User: The target is cobalamin adenosyltransferase.

Target sequence: MKKTFVKESITDELSLKMIDTAKQKALEIGKPSVIAIVDESGILKAFLRMDGAPLLSVQVAIDKAYTAAGYNLPTHTWYDFIKNDPPLAAGATTGIDRLVIFGGGFPIKINGKTIGGIGVSGGHYTEDMEVAEAALKVIEGE

Starting minibinder: GLDEFEKELVEIMEKRIEIIRKNYLTPEVEEYLEEIEKYKNDEDYVYDAFNVAASLLAYLRSQ

Advisor: All structures and binding outcomes here are computational predictions, and none has been measured.

User: How does the binder replacement A54G affect complex formation?

Advisor: Complex formation is predicted to be disfavoured. Ala54, in the binder's third helix, only grazes the target's Thr93, and the glycine variant cannot be placed reliably on the target. So light a contact explains little, though glycine's flexibility may loosen the helix in this sequence. The starting design remains the parent sequence.

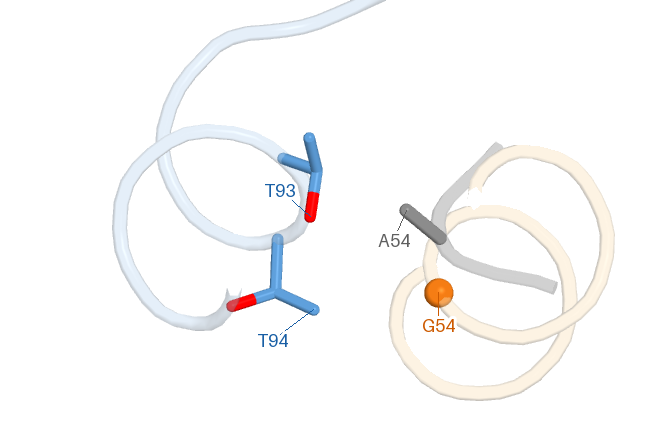
A54G near the target's Thr93 and Thr94, with the old side chain in gray, the new one in orange and target residues in blue. The close-ups each come from a single predicted structure, whose polar contacts are dashed; the text follows the consensus of the predictions, so the two can differ.

User: Is the F5E variant affinity-enhancing, affinity-reducing or neutral?

Advisor: Affinity-reducing, by prediction. Phe5, in the binder's first helix, lies against the target's Tyr79, Ile82, Lys83, Asn84 and Pro86. With glutamate, no dependable complex emerges. A flexible, charged side chain is probably a poor substitute for a ring covering these largely nonpolar surfaces, so Phe5 stays.

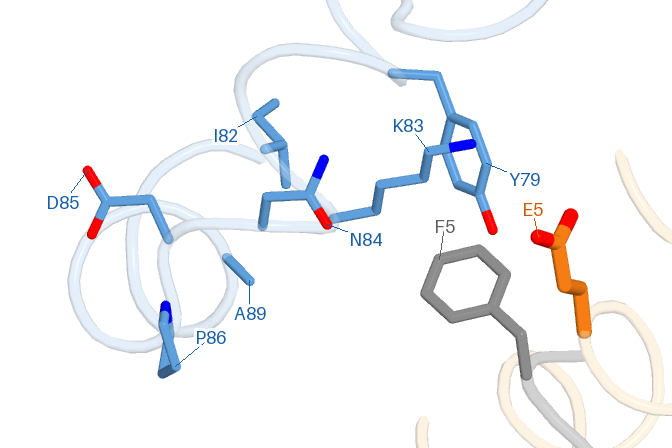
F5E with the target's Tyr79, Ile82, Lys83, Asn84 and Pro86.

User: If L9G and Y45T were made together, would binding suffer?

Advisor: Yes, predicted binding suffers badly. The binder's Leu9, in the first helix, just reaches the target's Ala89. Its loop residue Tyr45 rests on the target's Pro54, Gly122 and Gly123 and hydrogen-bonds to the Gly122 backbone. The variant's placement is uncertain. Losing the ring or weakening the helix could each contribute, and both replacements are dropped.

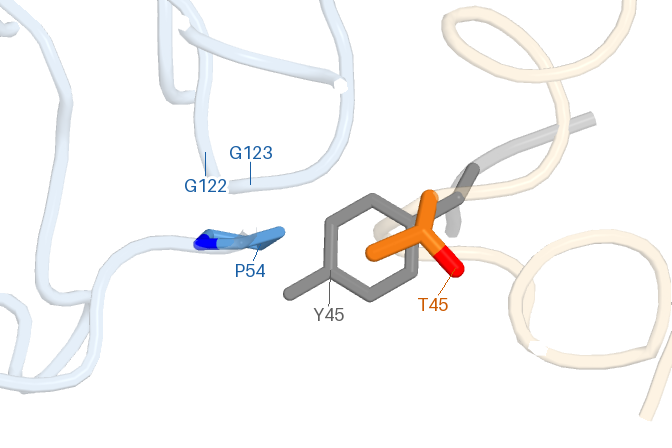
Y45T with the target's Pro54, Gly122 and Gly123.

User: What does N51Y do to complex formation?

Advisor: The prediction is that it favours the complex. Asn51, in the binder's third helix, hydrogen-bonds to the target's Leu99 backbone and touches Val100 and Phe102. Tyrosine gives up that bond but keeps the two hydrophobic neighbours, reaches Gln59 and Arg98, and hydrogen-bonds to Asp63. A ring with a polar tip seems well matched to this mixed site.

Elsewhere, the binder's Ser55 gains a hydrogen bond to the target's Gln59, while its Arg16 loses one to Thr94. This variant becomes the parent sequence.

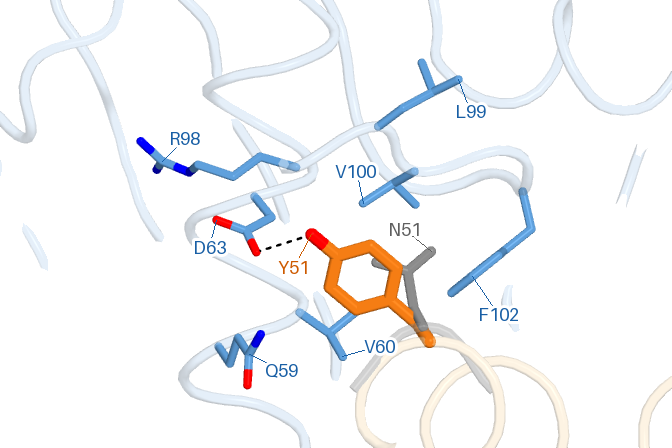
N51Y among the target's Gln59, Asp63, Arg98, Leu99, Val100 and Phe102.

User: How would you classify F5W combined with D48I?

Advisor: Its predicted effect is affinity-reducing. In the parent sequence, the binder's Phe5 contacts the target's Tyr79, Lys83 and Ala89. Asp48, in the third helix, touches the target's Val60 and hydrogen-bonds to Ser121, though it sits near the like-charged Asp128.

The variant has no well-defined binding arrangement. Isoleucine removes the possible repulsion but cannot make the side-chain hydrogen bond, and tryptophan adds bulk. Their effects cannot be separated, and neither is kept.

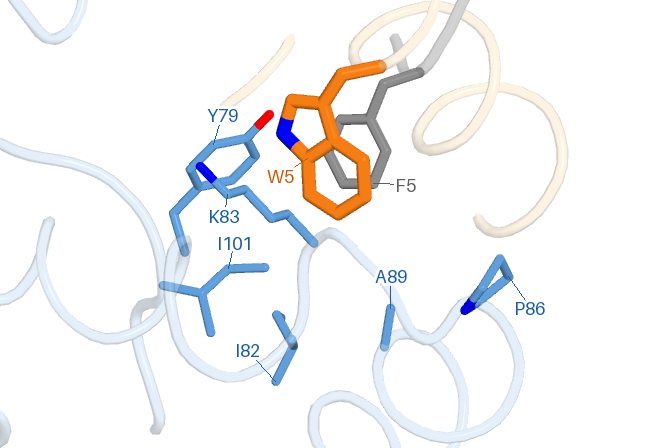
F5W with the target's Tyr79, Ile82, Lys83, Pro86 and Ala89.

User: Would binding suffer with F5W and D44Y?

Advisor: Yes, it is expected to weaken. Of the target residues that Phe5 touches, Trp5 keeps only Tyr79. The binder's loop residue Asp44 forms a salt bridge with the target's Lys31, close to the like-charged Glu127, whereas Tyr44 merely brushes these residues, Gly123 and His124.

The binder's Arg16 also loses its bond to the target's Ala90 backbone, and its Tyr47 no longer lies against Tyr79. Either replacement could be responsible, and the parent sequence stands.

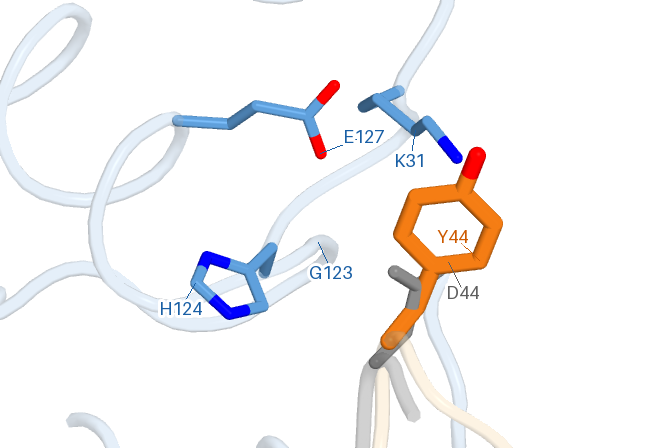
D44Y with the target's Lys31, Gly123, His124 and Glu127.

User: Predict the effect of R16E on complex formation.

Advisor: Complex formation is predicted to be favoured. Arg16, in the binder's first helix, hydrogen-bonds to the target's Thr93 and the Ala90 backbone, while glutamate only skims Thr94. The binder's Ser55 also loses its bond to Gln59.

The local contacts do not explain the gain. It may come from a better fit elsewhere, since the binder's Phe5, Ile12 and Tyr39 now meet the target's Ile82, Pro86 and Pro54, respectively. R16E joins N51Y in the parent sequence.

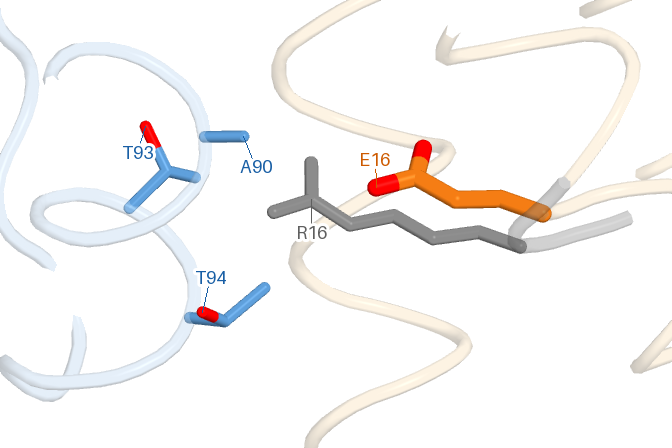
R16E beside the target's Ala90, Thr93 and Thr94.

User: Which class does E8D fall into?

Advisor: Neutral, with about the same predicted affinity. Glu8, in the binder's first helix, rests against the target's Pro86, and so does aspartate. The charge is unchanged, and the contact apparently tolerates a shorter side chain. The parent sequence keeps Glu8.

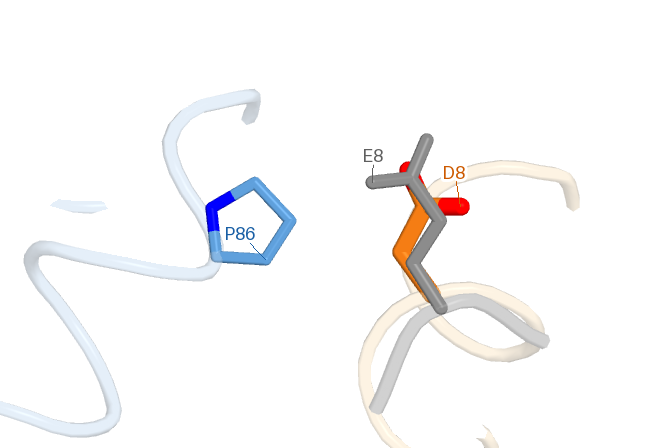
E8D beside the target's Pro86.

User: If F5Y and L9A were made, would binding suffer?

Advisor: Yes, a large loss is predicted. The binder's Phe5 here covers the target's Ile82, Lys83, Asn84 and Pro86, but Tyr5 contacts only Tyr79. Leu9 lightly touches the target's Pro86 and Ala89, while Ala9 makes no lasting contact.

The binder's Glu8 and Ile12 also leave Pro86, and Ile12 leaves Ala90, suggesting that the first helix loses much of its hold. The added hydroxyl, the smaller residue at position 9, or both could be the cause. Neither is retained.

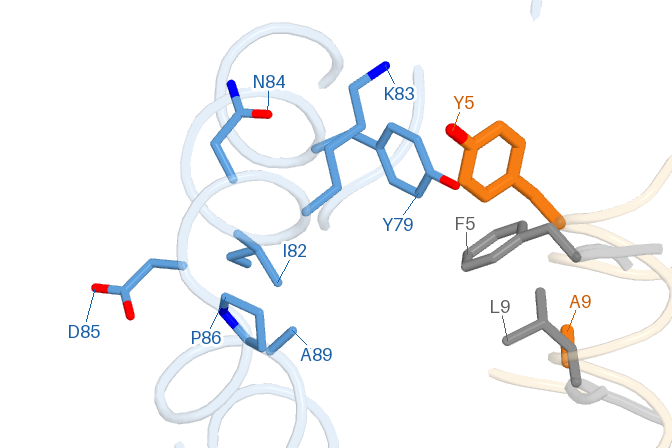
F5Y and L9A with the target's Tyr79, Ile82, Lys83, Asn84, Pro86 and Ala89.

User: What happens to complex formation with Y47E and Y51N?

Advisor: It is predicted to be strongly disfavoured. Tyr47, in the binder's third helix, lies among the target's Tyr79, Phe102 and Tyr125 and hydrogen-bonds to Tyr79. The binder's Tyr51 also touches Phe102, along with Gln59, Thr93 and Val100, and bonds to Asp63.

Without these rings, the binder finds no convincing position. Y51N undoes an earlier gain, and a charge probably suits Tyr47's aromatic surroundings poorly, although that replacement is not tested alone. Both tyrosines stay.

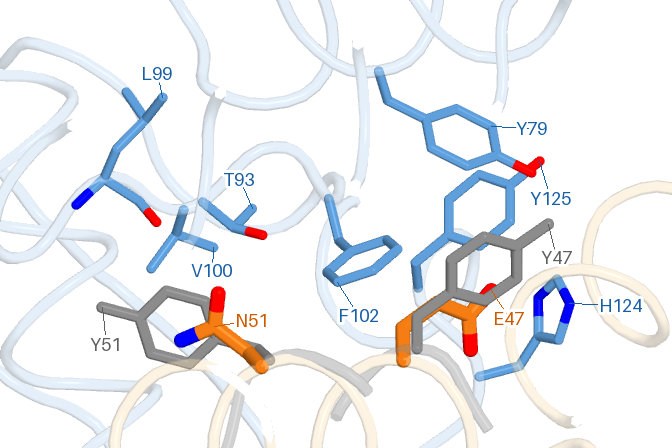
Y47E and Y51N with the target's Tyr79, Thr93, Val100, Phe102 and Tyr125.

User: Is E16L enhancing, reducing or neutral for affinity?

Advisor: It is computed to reduce affinity. The binder's Glu16 has only a glancing contact with the target's Thr94, and leucine has no persistent one. The binder's Glu6 gains a hydrogen bond to the target's His124, while its Tyr45 loses Gly123. Glutamate thus outperforms both arginine and leucine here, for reasons its direct contacts leave unclear, and it is retained.

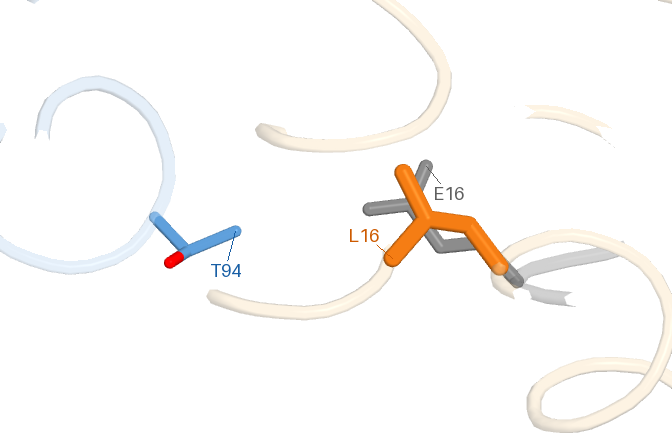
E16L near the target's Thr94.

User: Would E35I hurt binding?

Advisor: Yes, modelled binding suffers. Glu35, in the binder's second helix, lies against the target's Leu55 and Leu56, while isoleucine contacts only Leu56. The binder's Tyr39 and Tyr45 also lose the target's Pro54 and Gly123, respectively.

New contacts from the binder's Glu6 and Tyr47 to His124, and from Asp48 to Ser57, evidently do not compensate. Even beside leucines, glutamate's reach may matter more than hydrophobicity. Glu35 stays.

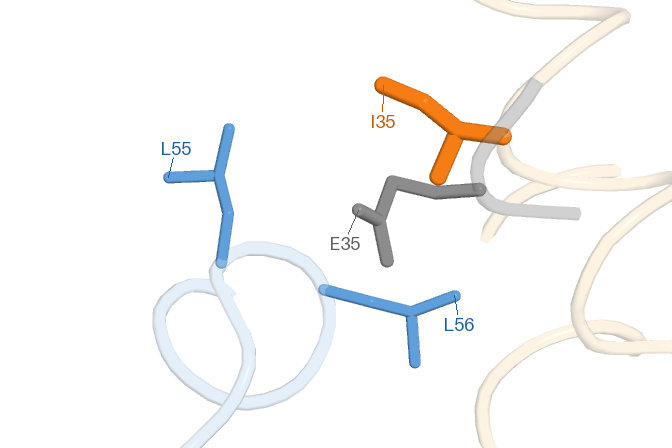
E35I against the target's Leu55 and Leu56.

User: And how does E35G affect complex formation?

Advisor: The complex is predicted to be less favourable. Glycine keeps no regular contact with the target's Leu55 or Leu56, and the binder's Tyr45 again loses Gly123. Together with isoleucine, this suggests that position 35 needs enough length to span both leucines. Glycine may also soften the helix. The parent sequence is unchanged.

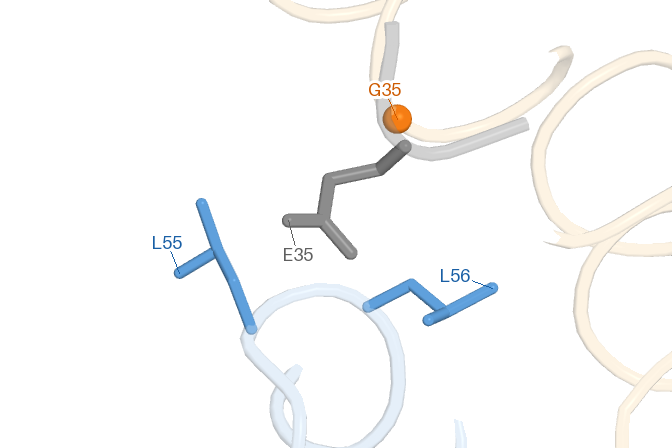
E35G beside the target's Leu55 and Leu56.

User: Classify the variant carrying Y45F and A54G.

Advisor: Strongly affinity-enhancing, according to the prediction. The binder's Phe45 keeps tyrosine's contacts with the target's Pro54, Gly122 and Gly123, without the hydrogen bond to Gly122. Ala54 now sits against the target's Thr93, whereas Gly54 lightly touches Thr93 and Thr94. The binder's Ser55 regains its bond to Gln59, its Asp44 loses a backbone bond to His124, and its Tyr51 leaves Thr93.

These contacts do not readily explain so large a gain. A54G alone was unfavourable in the starting design, but the background has changed, so neither replacement can take the credit. Both enter the parent sequence.

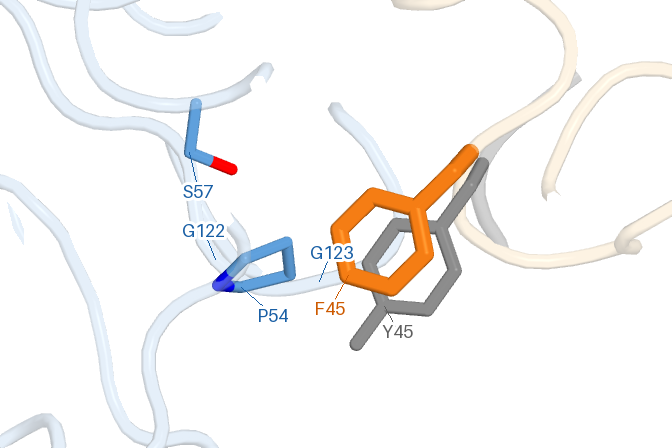
Y45F with the target's Pro54, Ser57, Gly122 and Gly123.

User: If S55H were made, would binding suffer?

Advisor: Yes, weaker binding is predicted. Ser55, in the binder's third helix, hydrogen-bonds to the target's Gln59. Histidine instead bonds to the Thr93 backbone and leans against Thr93 and Asp97. The new contacts apparently fail to repay the lost bond, perhaps because a rigid ring fits this loop awkwardly. Histidine is not adopted.

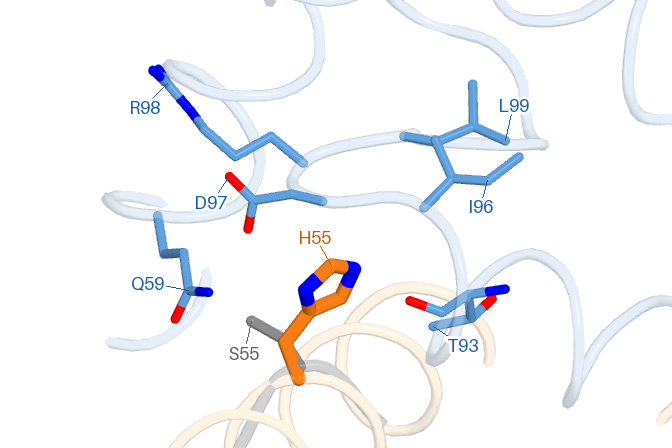
S55H with the target's Gln59, Thr93 and Asp97.

User: What is the outcome of F50L for complex formation?

Advisor: Formation is predicted to be disfavoured. Phe50, in the binder's third helix, covers the target's Ala89, Ala90 and Thr93. Leucine holds none of these consistently, and the binder's Ala58 loses Thr94. These small target residues probably need a broad ring to reach across them, so Phe50 stays.

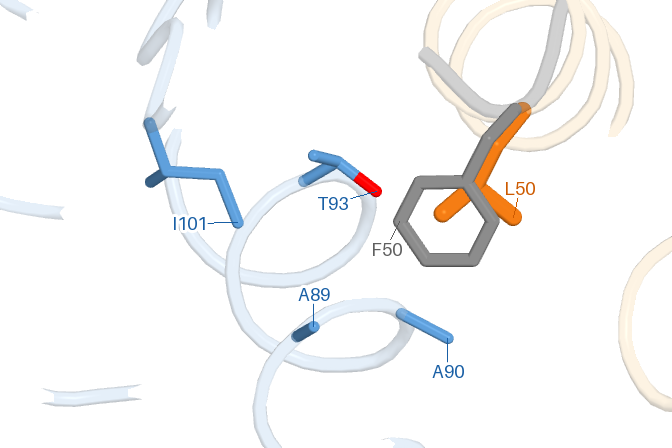
F50L with the target's Ala89, Ala90 and Thr93.

User: How does S55Q classify?

Advisor: It is predicted to enhance affinity. Glutamine trades serine's bond with the target's Gln59 for hydrogen bonds to the backbone of Thr93, Ile96 and Arg98. The binder's Tyr51 also regains contact with Arg98. Longer than serine and more flexible than histidine, glutamine can plausibly bring its amide, both a donor and an acceptor, to the loop's backbone. S55Q is carried into the parent sequence.

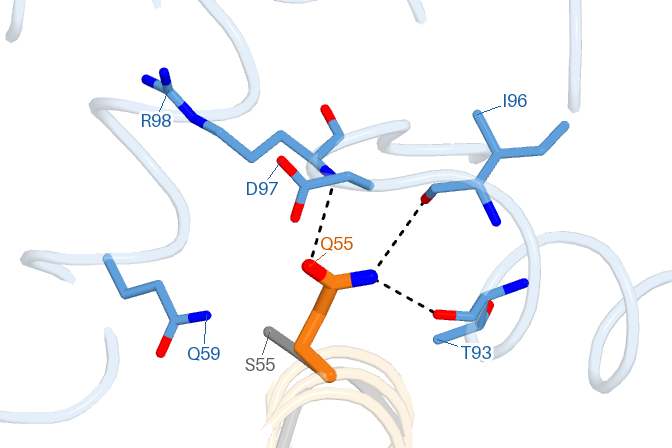
S55Q with the target's Gln59, Thr93, Ile96 and Arg98.

User: Would binding suffer with F50I?

Advisor: Yes, it is expected to. Where the binder's Phe50 spans the target's Ala89, Ala90 and Thr93, isoleucine only grazes Thr93. The binder's Leu9 gains contact with Pro86, and its Gln55 adds a backbone-to-backbone bond with Thr93, seemingly without making up the loss. As with leucine, hydrophobicity alone appears insufficient, and Phe50 remains.

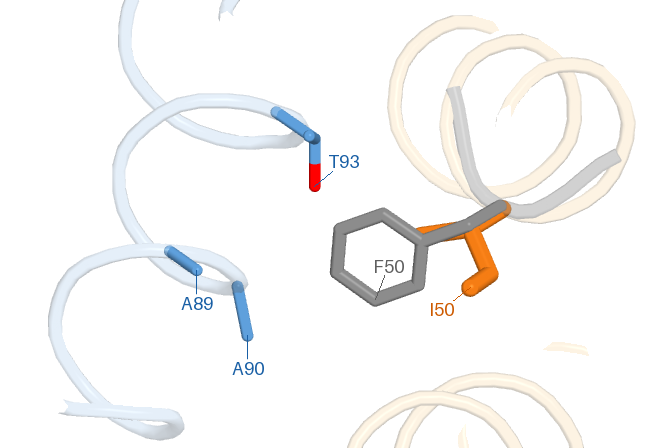
F50I with the target's Ala89, Ala90 and Thr93.

User: Predict how G54S affects complex formation.

Advisor: The prediction is unfavourable. The binder's Gly54 lightly touches the target's Thr93 and Thr94, while serine presses against Thr93. The neighbouring Gln55 loses its bond to the target's Ile96 backbone, and the binder's Phe5 loses Asn84. In this background, even a small side chain may hold the helix away from the loop. Gly54 is kept.

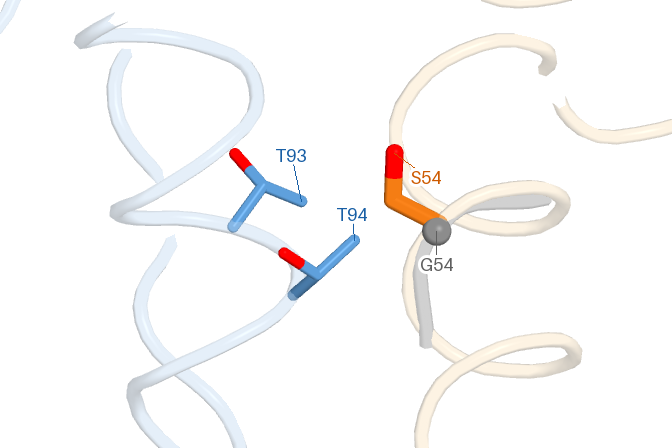
G54S beside the target's Thr93 and Thr94.

User: Which design is best overall, and what does this target want from a binder?

Advisor: The best carries R16E, Y45F, N51Y, A54G and S55Q. Its predicted binding is far better than the starting design's, with a confidently modelled interface.

Final sequence: GLDEFEKELVEIMEKEIEIIRKNYLTPEVEEYLEEIEKYKNDEDFVYDAFYVAGQLLAYLRSQ

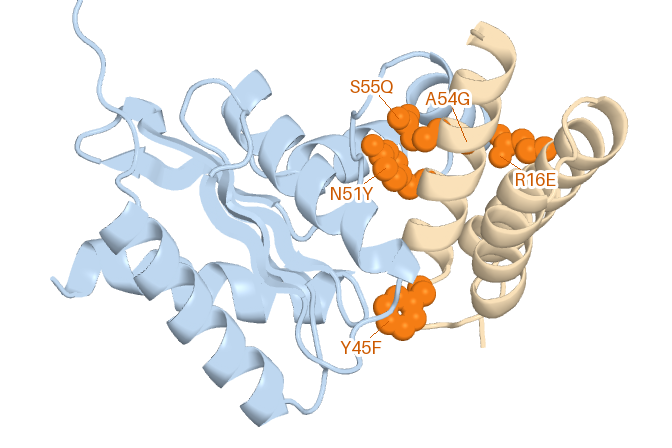
The final complex, with the target in pale blue, the binder in pale orange and side chains that differ from the start as orange spheres.

The predictions favour aromatic binder residues across the interface: Phe5 on the target's Tyr79 to Pro86 stretch, Phe45 over Pro54, Gly122 and Gly123, Tyr47 among Tyr79, Phe102 and Tyr125, and Phe50 across Ala89, Ala90 and Thr93. Tyr51 adds a ring against Val100 and Phe102, with a hydroxyl for Asp63.

They also favour polar side chains with suitable reach: the binder's Gln55 for the backbone of the target's Thr93, Ile96 and Arg98, and Glu35 along Leu55 and Leu56. Glutamate is preferred at position 16 despite little contact. The binder's Asp44 pairs with Lys31 and its Asp48 bonds to Ser121, though these, like Phe45 and Tyr47, are tested only in combinations.

The predictions argue against glutamate at binder position 5, isoleucine or glycine at 35, aliphatic replacements at 50 and histidine at 55. Every variant that shrinks Leu9 or enlarges Phe5 also fares worse, always alongside another replacement. Position 54 depends on context: glycine loses to alanine in the starting design but is preferred to serine in the final one.